# Binder swaps against a Fibrobacter phage baseplate plug family protein

Target: MLEIPFNPSISADQKFQVLIPEQMVITLRLLWNGRASAWFVTVSSDSGELGQFRLVERFPILREHKALSPIKGDIIVLPLSEGQGKPLSEYSALGDSWGMFWISPEELAEWEAANALG

Starting binder: MFERMLRRLPPRLRRIVEERFRDYAAEEGVEDLDELDEETLARLGRRFFRRMRRAARRSGNPRAADVAWLFLVALRRALREAQ

Every structure and binding outcome here comes from computation, and none has been measured.

1. Before Arg63Met with Leu70Phe goes on an order sheet, does it help or hurt binding? Prediction: binding suffers relative to the starting binder, our template. Met63 loses arginine's hydrogen bonds to the target backbone at Ser81 and Gly83. Phe70 reaches beyond target Met1 to Leu78 and Phe101, but the added packing apparently does not compensate.

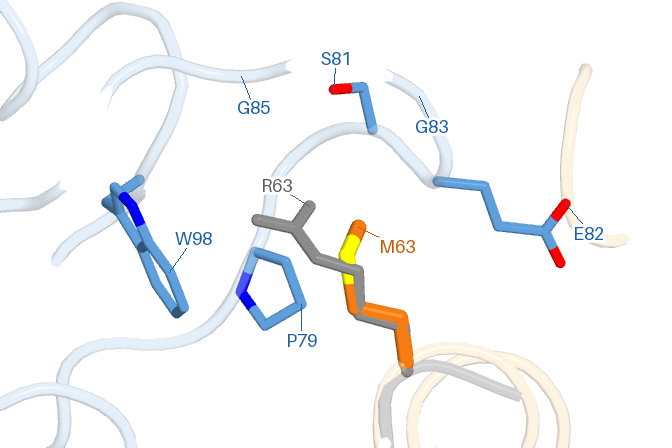
Arg63Met near target Ser81 and Gly83, with the old side chain gray, the new one orange and target residues blue. In every panel, a dashed line is a polar contact in that particular model; the discussion ignores those that don't recur across predictions.

2. What happens to binding in the Val67Thr, Arg76Glu mutant? Prediction: it drops sharply, and no reliable bound arrangement emerges. Val67 only grazes the target, but Arg76 forms a salt bridge with target Glu110, so glutamate plausibly turns attraction into repulsion.

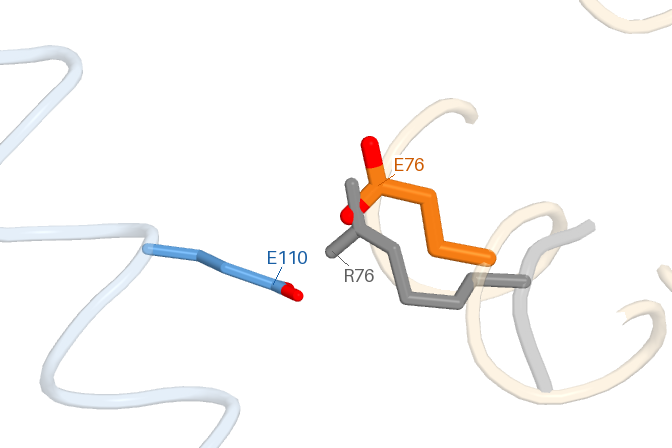
Arg76Glu beside target Glu110.

3. With Leu13Trp and Pro62Glu, would the complex be more or less stable? Prediction: less stable. Trp13 adds target Met1 to its Phe101 contact, and Glu62 pairs with target Arg58. However, binder Pro10, Arg12 and Ile16 lose contacts, suggesting that the bulky tryptophan unsettles its neighbors.

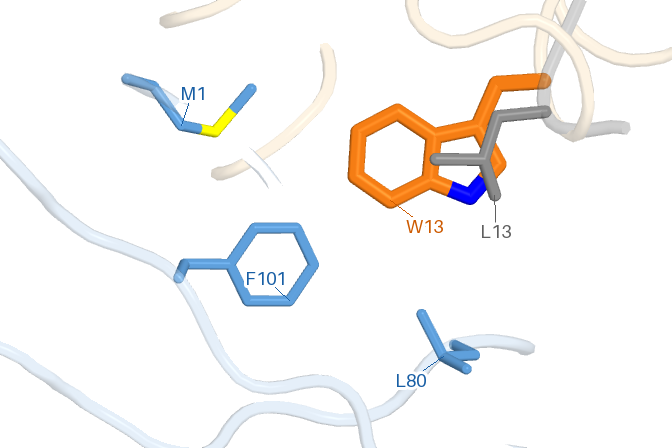
Leu13Trp near target Met1 and Phe101, with the old binder overlaid on the new pose.

4. Will Val67Leu, Trp69Glu and Leu70Ala let the binder engage more strongly? Prediction: no, far less strongly, with no dependable placement. Trp69 normally lies against target Met1, Leu78, Glu107, Glu110 and Trp111. Glutamate probably sacrifices that packing and repels the acids, while Ala70 offers target Met1 less surface.

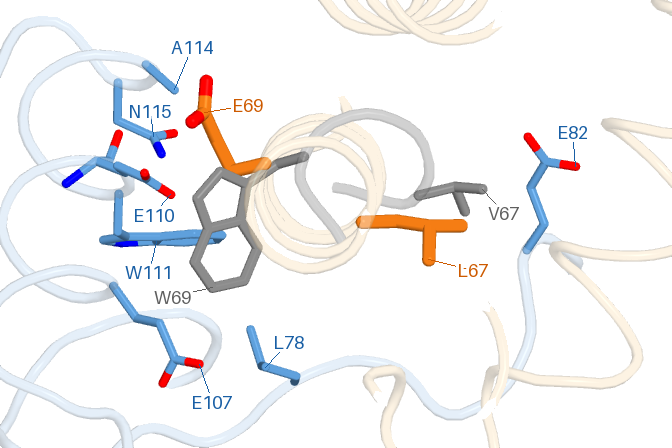
Trp69Glu and Val67Leu overlaid on the template pose, near target Glu82, Glu107 and Trp111.

5. Is the Arg12Lys, Trp69Phe, Val73Ile mutant an improvement? Prediction: no, binding is about the same, so the template stays. Lys12 forms a salt bridge with target Asp96 in place of Glu3, Phe69 retains target Leu78, Glu110 and Trp111, and Ile73 adds target Met1. Preserving each side chain's character seems tolerated.

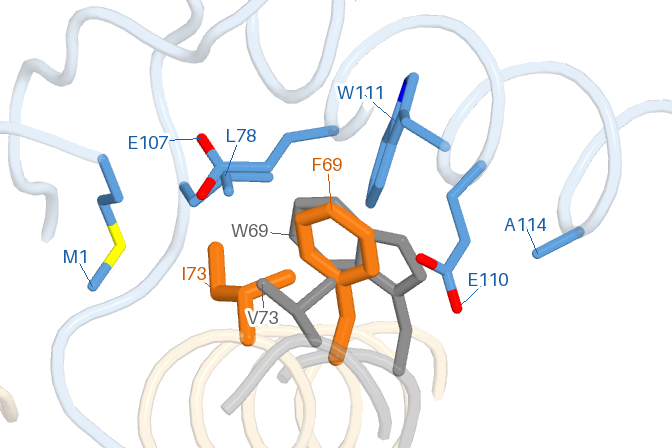
Trp69Phe and Val73Ile near target Met1, Leu78 and Trp111.

6. Is Leu13Val with Pro62Ser and Asp66Arg positive, negative or null for affinity? Prediction: strongly negative, leaving the complex uncertain. Pro62 and Asp66 both touch target Arg58 in the template, the aspartate through a salt bridge. Arg66 would put like charges together, though the other swaps may contribute.

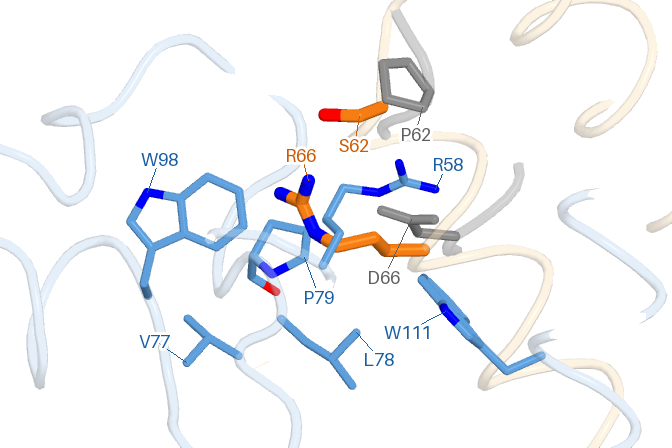
Asp66Arg and Pro62Ser overlaid on the template pose, near target Arg58 and Trp111.

7. Before anyone orders Leu13Met with Met52Leu and Arg76Thr, does it help or hurt binding? Prediction: binding suffers badly, and the binder cannot be placed reliably. Met52 has no lasting target contact, so likelier causes are losing Arg76's bridge to target Glu110 or altering Leu13's fit against target Phe101.

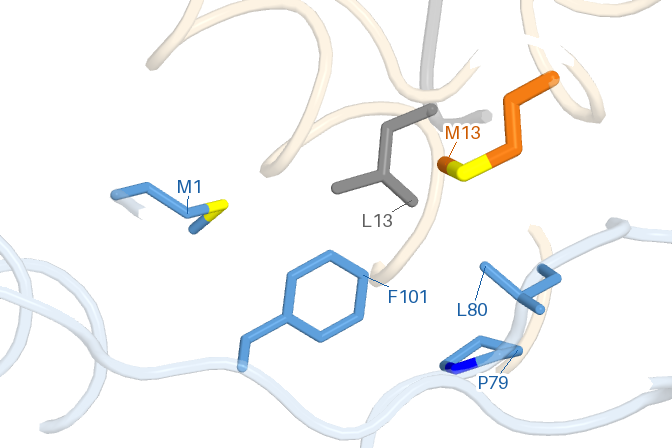
Leu13Met near target Leu80 and Phe101.

8. What happens to binding with Asp66Glu, Leu70Lys and Val73Thr? Prediction: it falls steeply, with no trustworthy pose. Leu70 and Val73 normally rest on target Met1 and Glu107, respectively. Making them charged or polar may spoil that packing, while the longer Glu66 may fit poorly beside target Arg58.

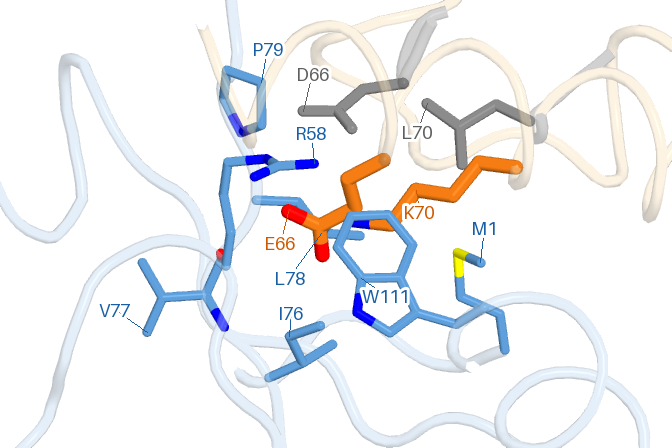
Asp66Glu and Leu70Lys overlaid on the template pose, near target Met1 and Arg58.

9. Would Leu13Val, Pro62Glu and Arg76Lys make the complex more or less stable? Prediction: much less stable. Valine may fall short of target Phe101, and lysine may not reproduce arginine's fit against target Glu110. Without a credible pose, these remain guesses.

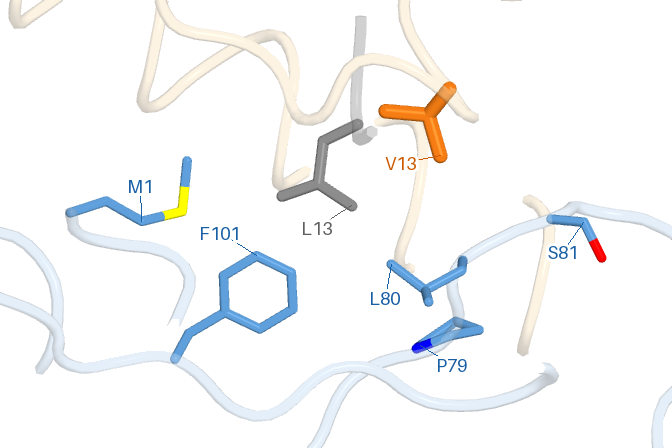
Leu13Val near target Met1 and Phe101.

10. Will Pro10Glu and Asp66Glu strengthen the binder's hold? Prediction: no, it weakens greatly, and the docking is unresolved. Pro10 sits on target Met1 and Phe101, a nonpolar patch that probably disfavors glutamate. Glu66 keeps its charge, but its extra length may crowd target Pro79 and Trp111.

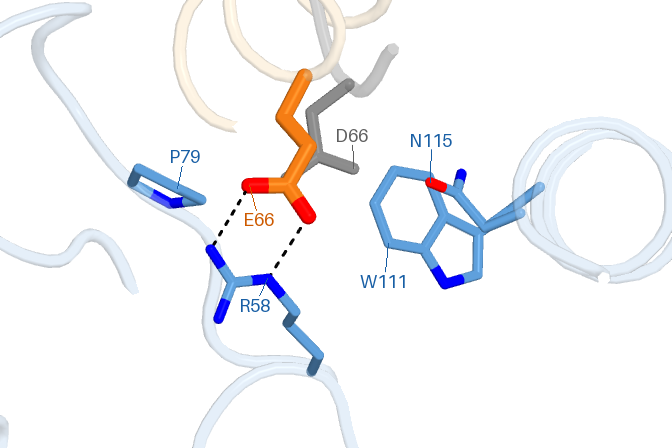
Asp66Glu near target Arg58, Pro79 and Trp111.

11. Does the Pro10Tyr, Leu13Met, Leu70Tyr mutant improve binding? Prediction: no, it is a regression, with an uncertain binding geometry. The original residues together cover target Met1 and Phe101, where two large tyrosines may be hard to accommodate.

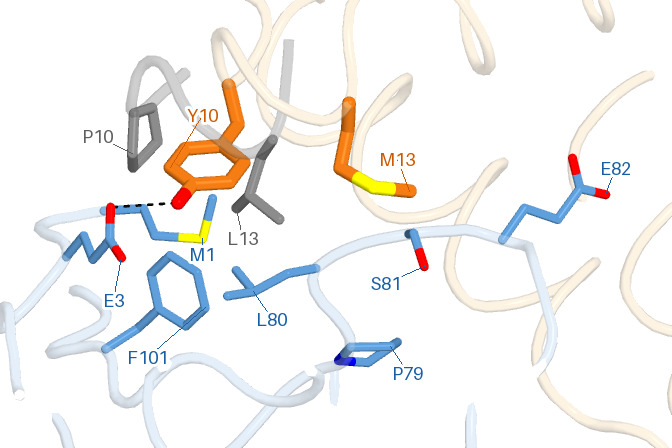
Pro10Tyr and Leu13Met near target Met1 and Phe101.

12. How would you rate Asp23Ala with Asp66Val and Arg77His for affinity? Prediction: positive, and this mutant becomes the template. Val66 gives up the salt bridge to target Arg58 but still nestles against it, Pro79 and Trp111, a site that may suit a compact nonpolar group. His77 and Trp69 gain hydrogen bonds to target Glu107, and Arg80 pairs with target Glu106. Ala23 stays off the interface, and no single swap can claim the gain.

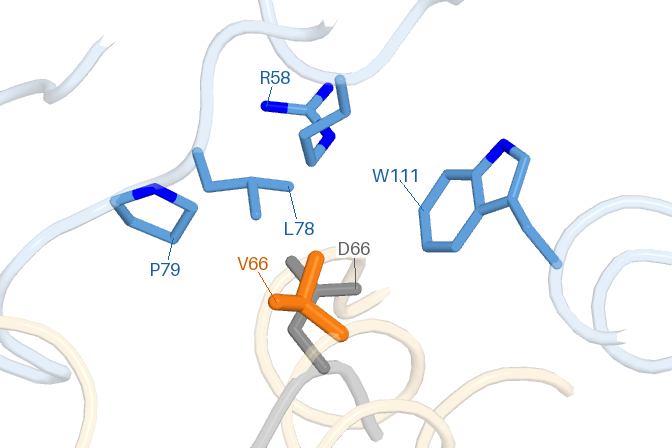
Asp66Val near target Arg58, Pro79 and Trp111.

13. Before Ile16Leu with Pro62Gln and Trp69His is ordered, does it help or hurt? Prediction: binding suffers. His69 keeps target Trp111 but trades tryptophan's other partners for Ala114 and Asn115, while Leu16 leaves target Glu82. The new links from binder His77 and Arg80 also vanish. A small polar ring may anchor this helix poorly.

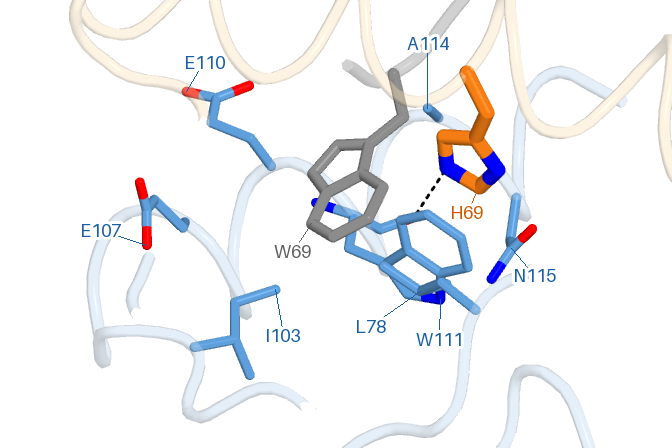
Trp69His near target Trp111, Ala114 and Asn115.

14. What happens to binding with Arg63Met and Leu72Met? Prediction: it goes up, and both swaps join the template. Met63 stays against target Pro79 and Glu82 but loses the hydrogen bond to Ser81, and Met72 makes no steady contact, so the contacts do not explain the gain. Arg63Met also appears in mutant 1, suggesting that its companions matter.

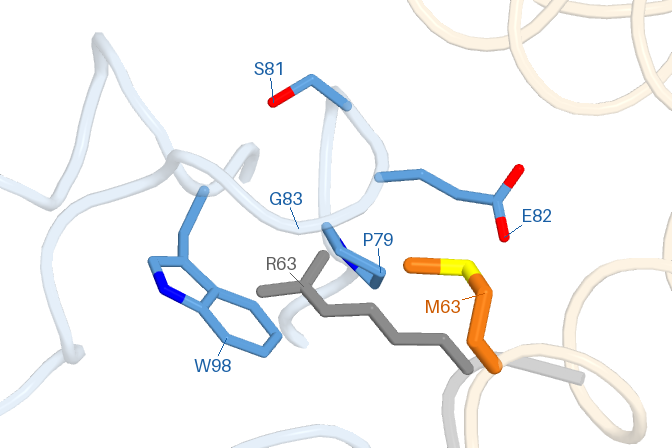
Arg63Met near target Pro79, Ser81 and Glu82.

15. If Ala42Val, Met63Arg and His77Arg went in, would the complex be more or less stable? Prediction: less stable. Arg63 recovers its bond to target Ser81, but Arg77 loses histidine's bond to target Glu107, and Val42 remains off the interface. The lost bond may matter more than the recovered one.

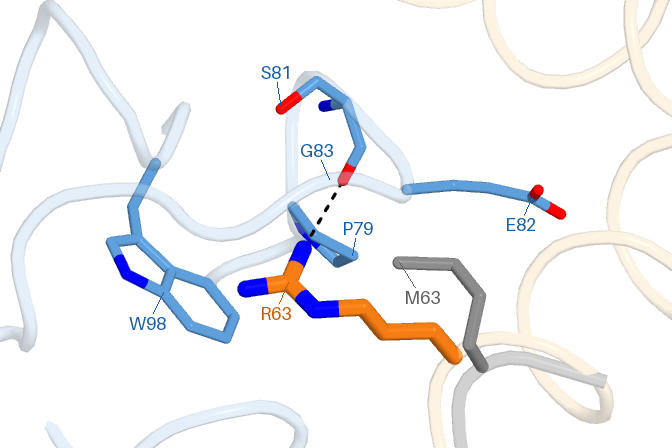
Met63Arg near target Ser81 and Trp98.

16. Will Pro62Glu and His77Lys let the binder engage more strongly? Prediction: yes, and the template takes both. Glu62 adds a salt bridge while still lying against target Arg58, and Lys77 replaces the hydrogen bond to target Glu107 with a salt bridge. Matching charges plausibly helps, so mutants 3 and 9 may have suffered from the swaps accompanying Pro62Glu.

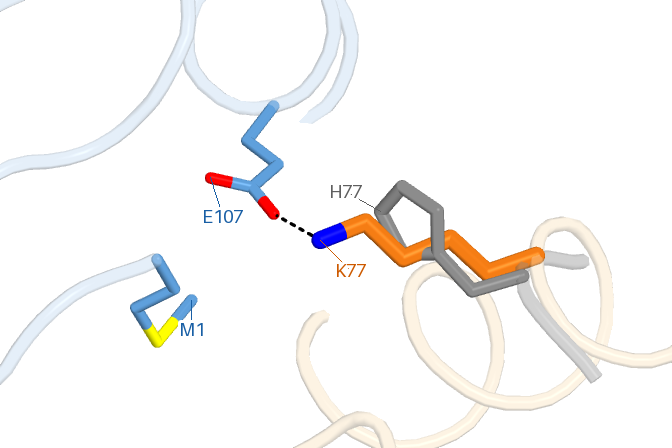
His77Lys near target Met1 and Glu107.

17. Does the Ala56Val, Ala65Gly, Trp69Phe mutant bind better? Prediction: yes, an improvement, making it the template. Neither alanine has a steady partner, whereas Val56 touches target Asn115 and the Gly65 backbone hydrogen-bonds to it. Phe69 preserves most of tryptophan's packing. Binder Phe49 and Arg53 also reach the target's tail, perhaps because smaller residues at 65 and 69 make room.

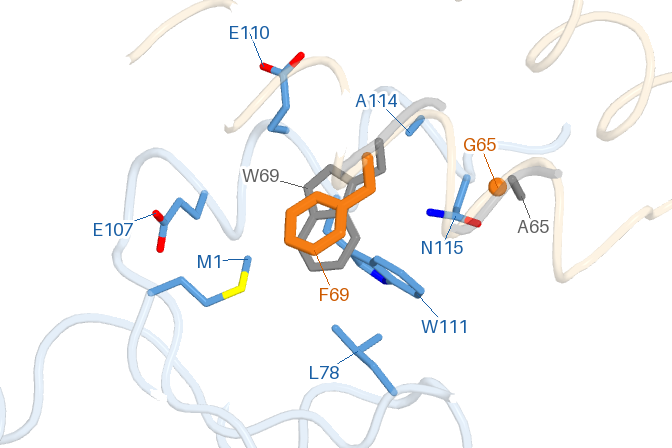
Trp69Phe and Ala65Gly near target Trp111, Ala114 and Asn115.

18. Is Phe49Asp with Arg76Gly and Lys77Ile positive, negative or null for affinity? Prediction: strongly negative. Gly76 and Ile77 forfeit the salt bridges to target Glu110 and Glu107, and Asp49 loses target Ala114. Binder Arg53 and Val56 shed tail contacts too, so the damage probably has several sources.

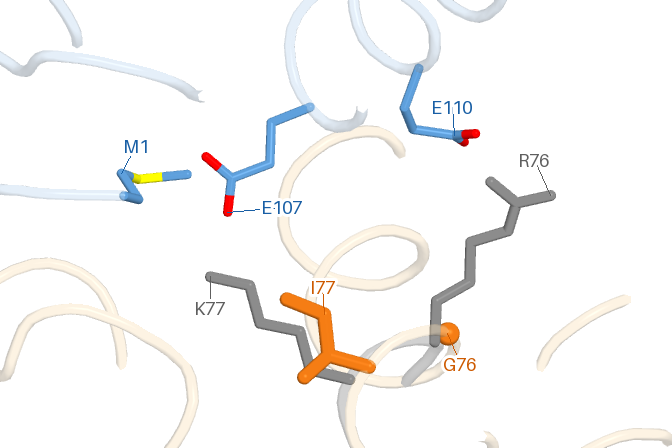
Lys77Ile and Arg76Gly near target Glu107 and Glu110.

19. Before Leu13Met with Gly65Phe and Phe69Leu goes on order, does it help or hurt? Prediction: binding suffers greatly. Phe65 takes over target Glu110 and Trp111, while Leu69 keeps only target Met1 and Glu107. The binder shifts, and its residues 10 and 13 leave target Phe101. A ring replacing glycine may wedge the helix out of position.

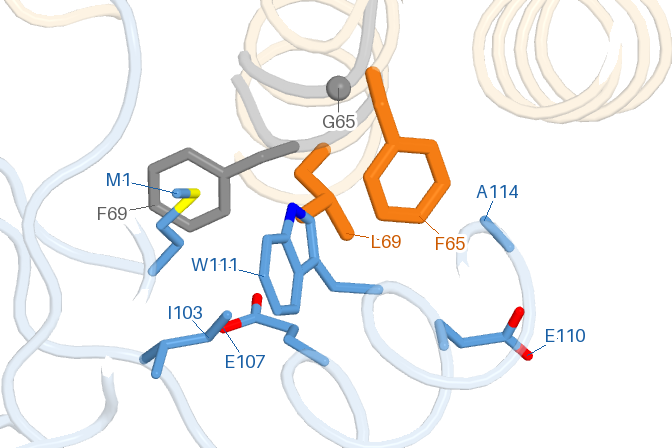
Phe69Leu and Gly65Phe near target Glu110 and Trp111, with the old binder overlaid on the new pose.

The best design is mutant 17, predicted to bind far better than the start. It carries Asp23Ala, Ala56Val, Pro62Glu, Arg63Met, Ala65Gly, Asp66Val, Trp69Phe, Leu72Met and Arg77Lys.

Final binder: MFERMLRRLPPRLRRIVEERFRAYAAEEGVEDLDELDEETLARLGRRFFRRMRRAVRRSGNEMAGVVAFLFMVALRKALREAQ

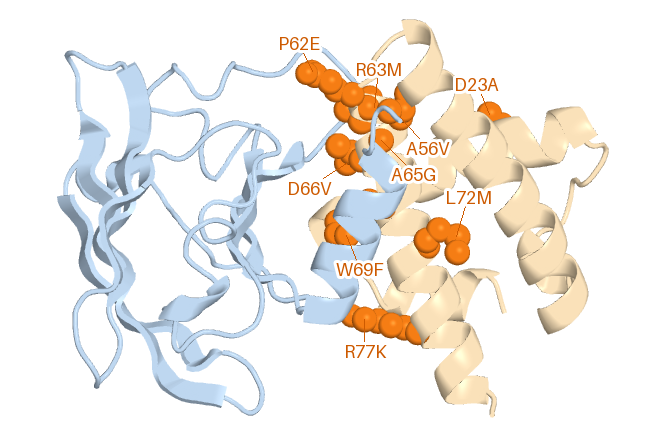
The final complex, with the target pale blue, the binder pale orange and changed side chains as orange spheres.

The predictions favor a nonpolar center: phenylalanine or tryptophan at binder position 69 against target Trp111, Val66 and Met63 against target Pro79, and Pro10, Leu13 and Leu70 over the target's Met1 and Phe101 patch. Around it they favor complementary charges, with binder Glu62 facing target Arg58, and binder Arg76, Lys77 and Arg80 facing target Glu110, Glu107 and Glu106. Binder Arg12 and Arg20 likewise meet target Glu3 and Glu82. A tiny Gly65, together with Phe49, Arg53 and Val56, suits the target's tail.

They disfavor mutants that put like charges together, introduce charge at binder positions 10, 49, 69 or 70, or add bulk at 65. Every mutant replacing binder Leu13 or Arg76 also fares worse. Because the swaps always come in groups, each of these single-position preferences remains an inference.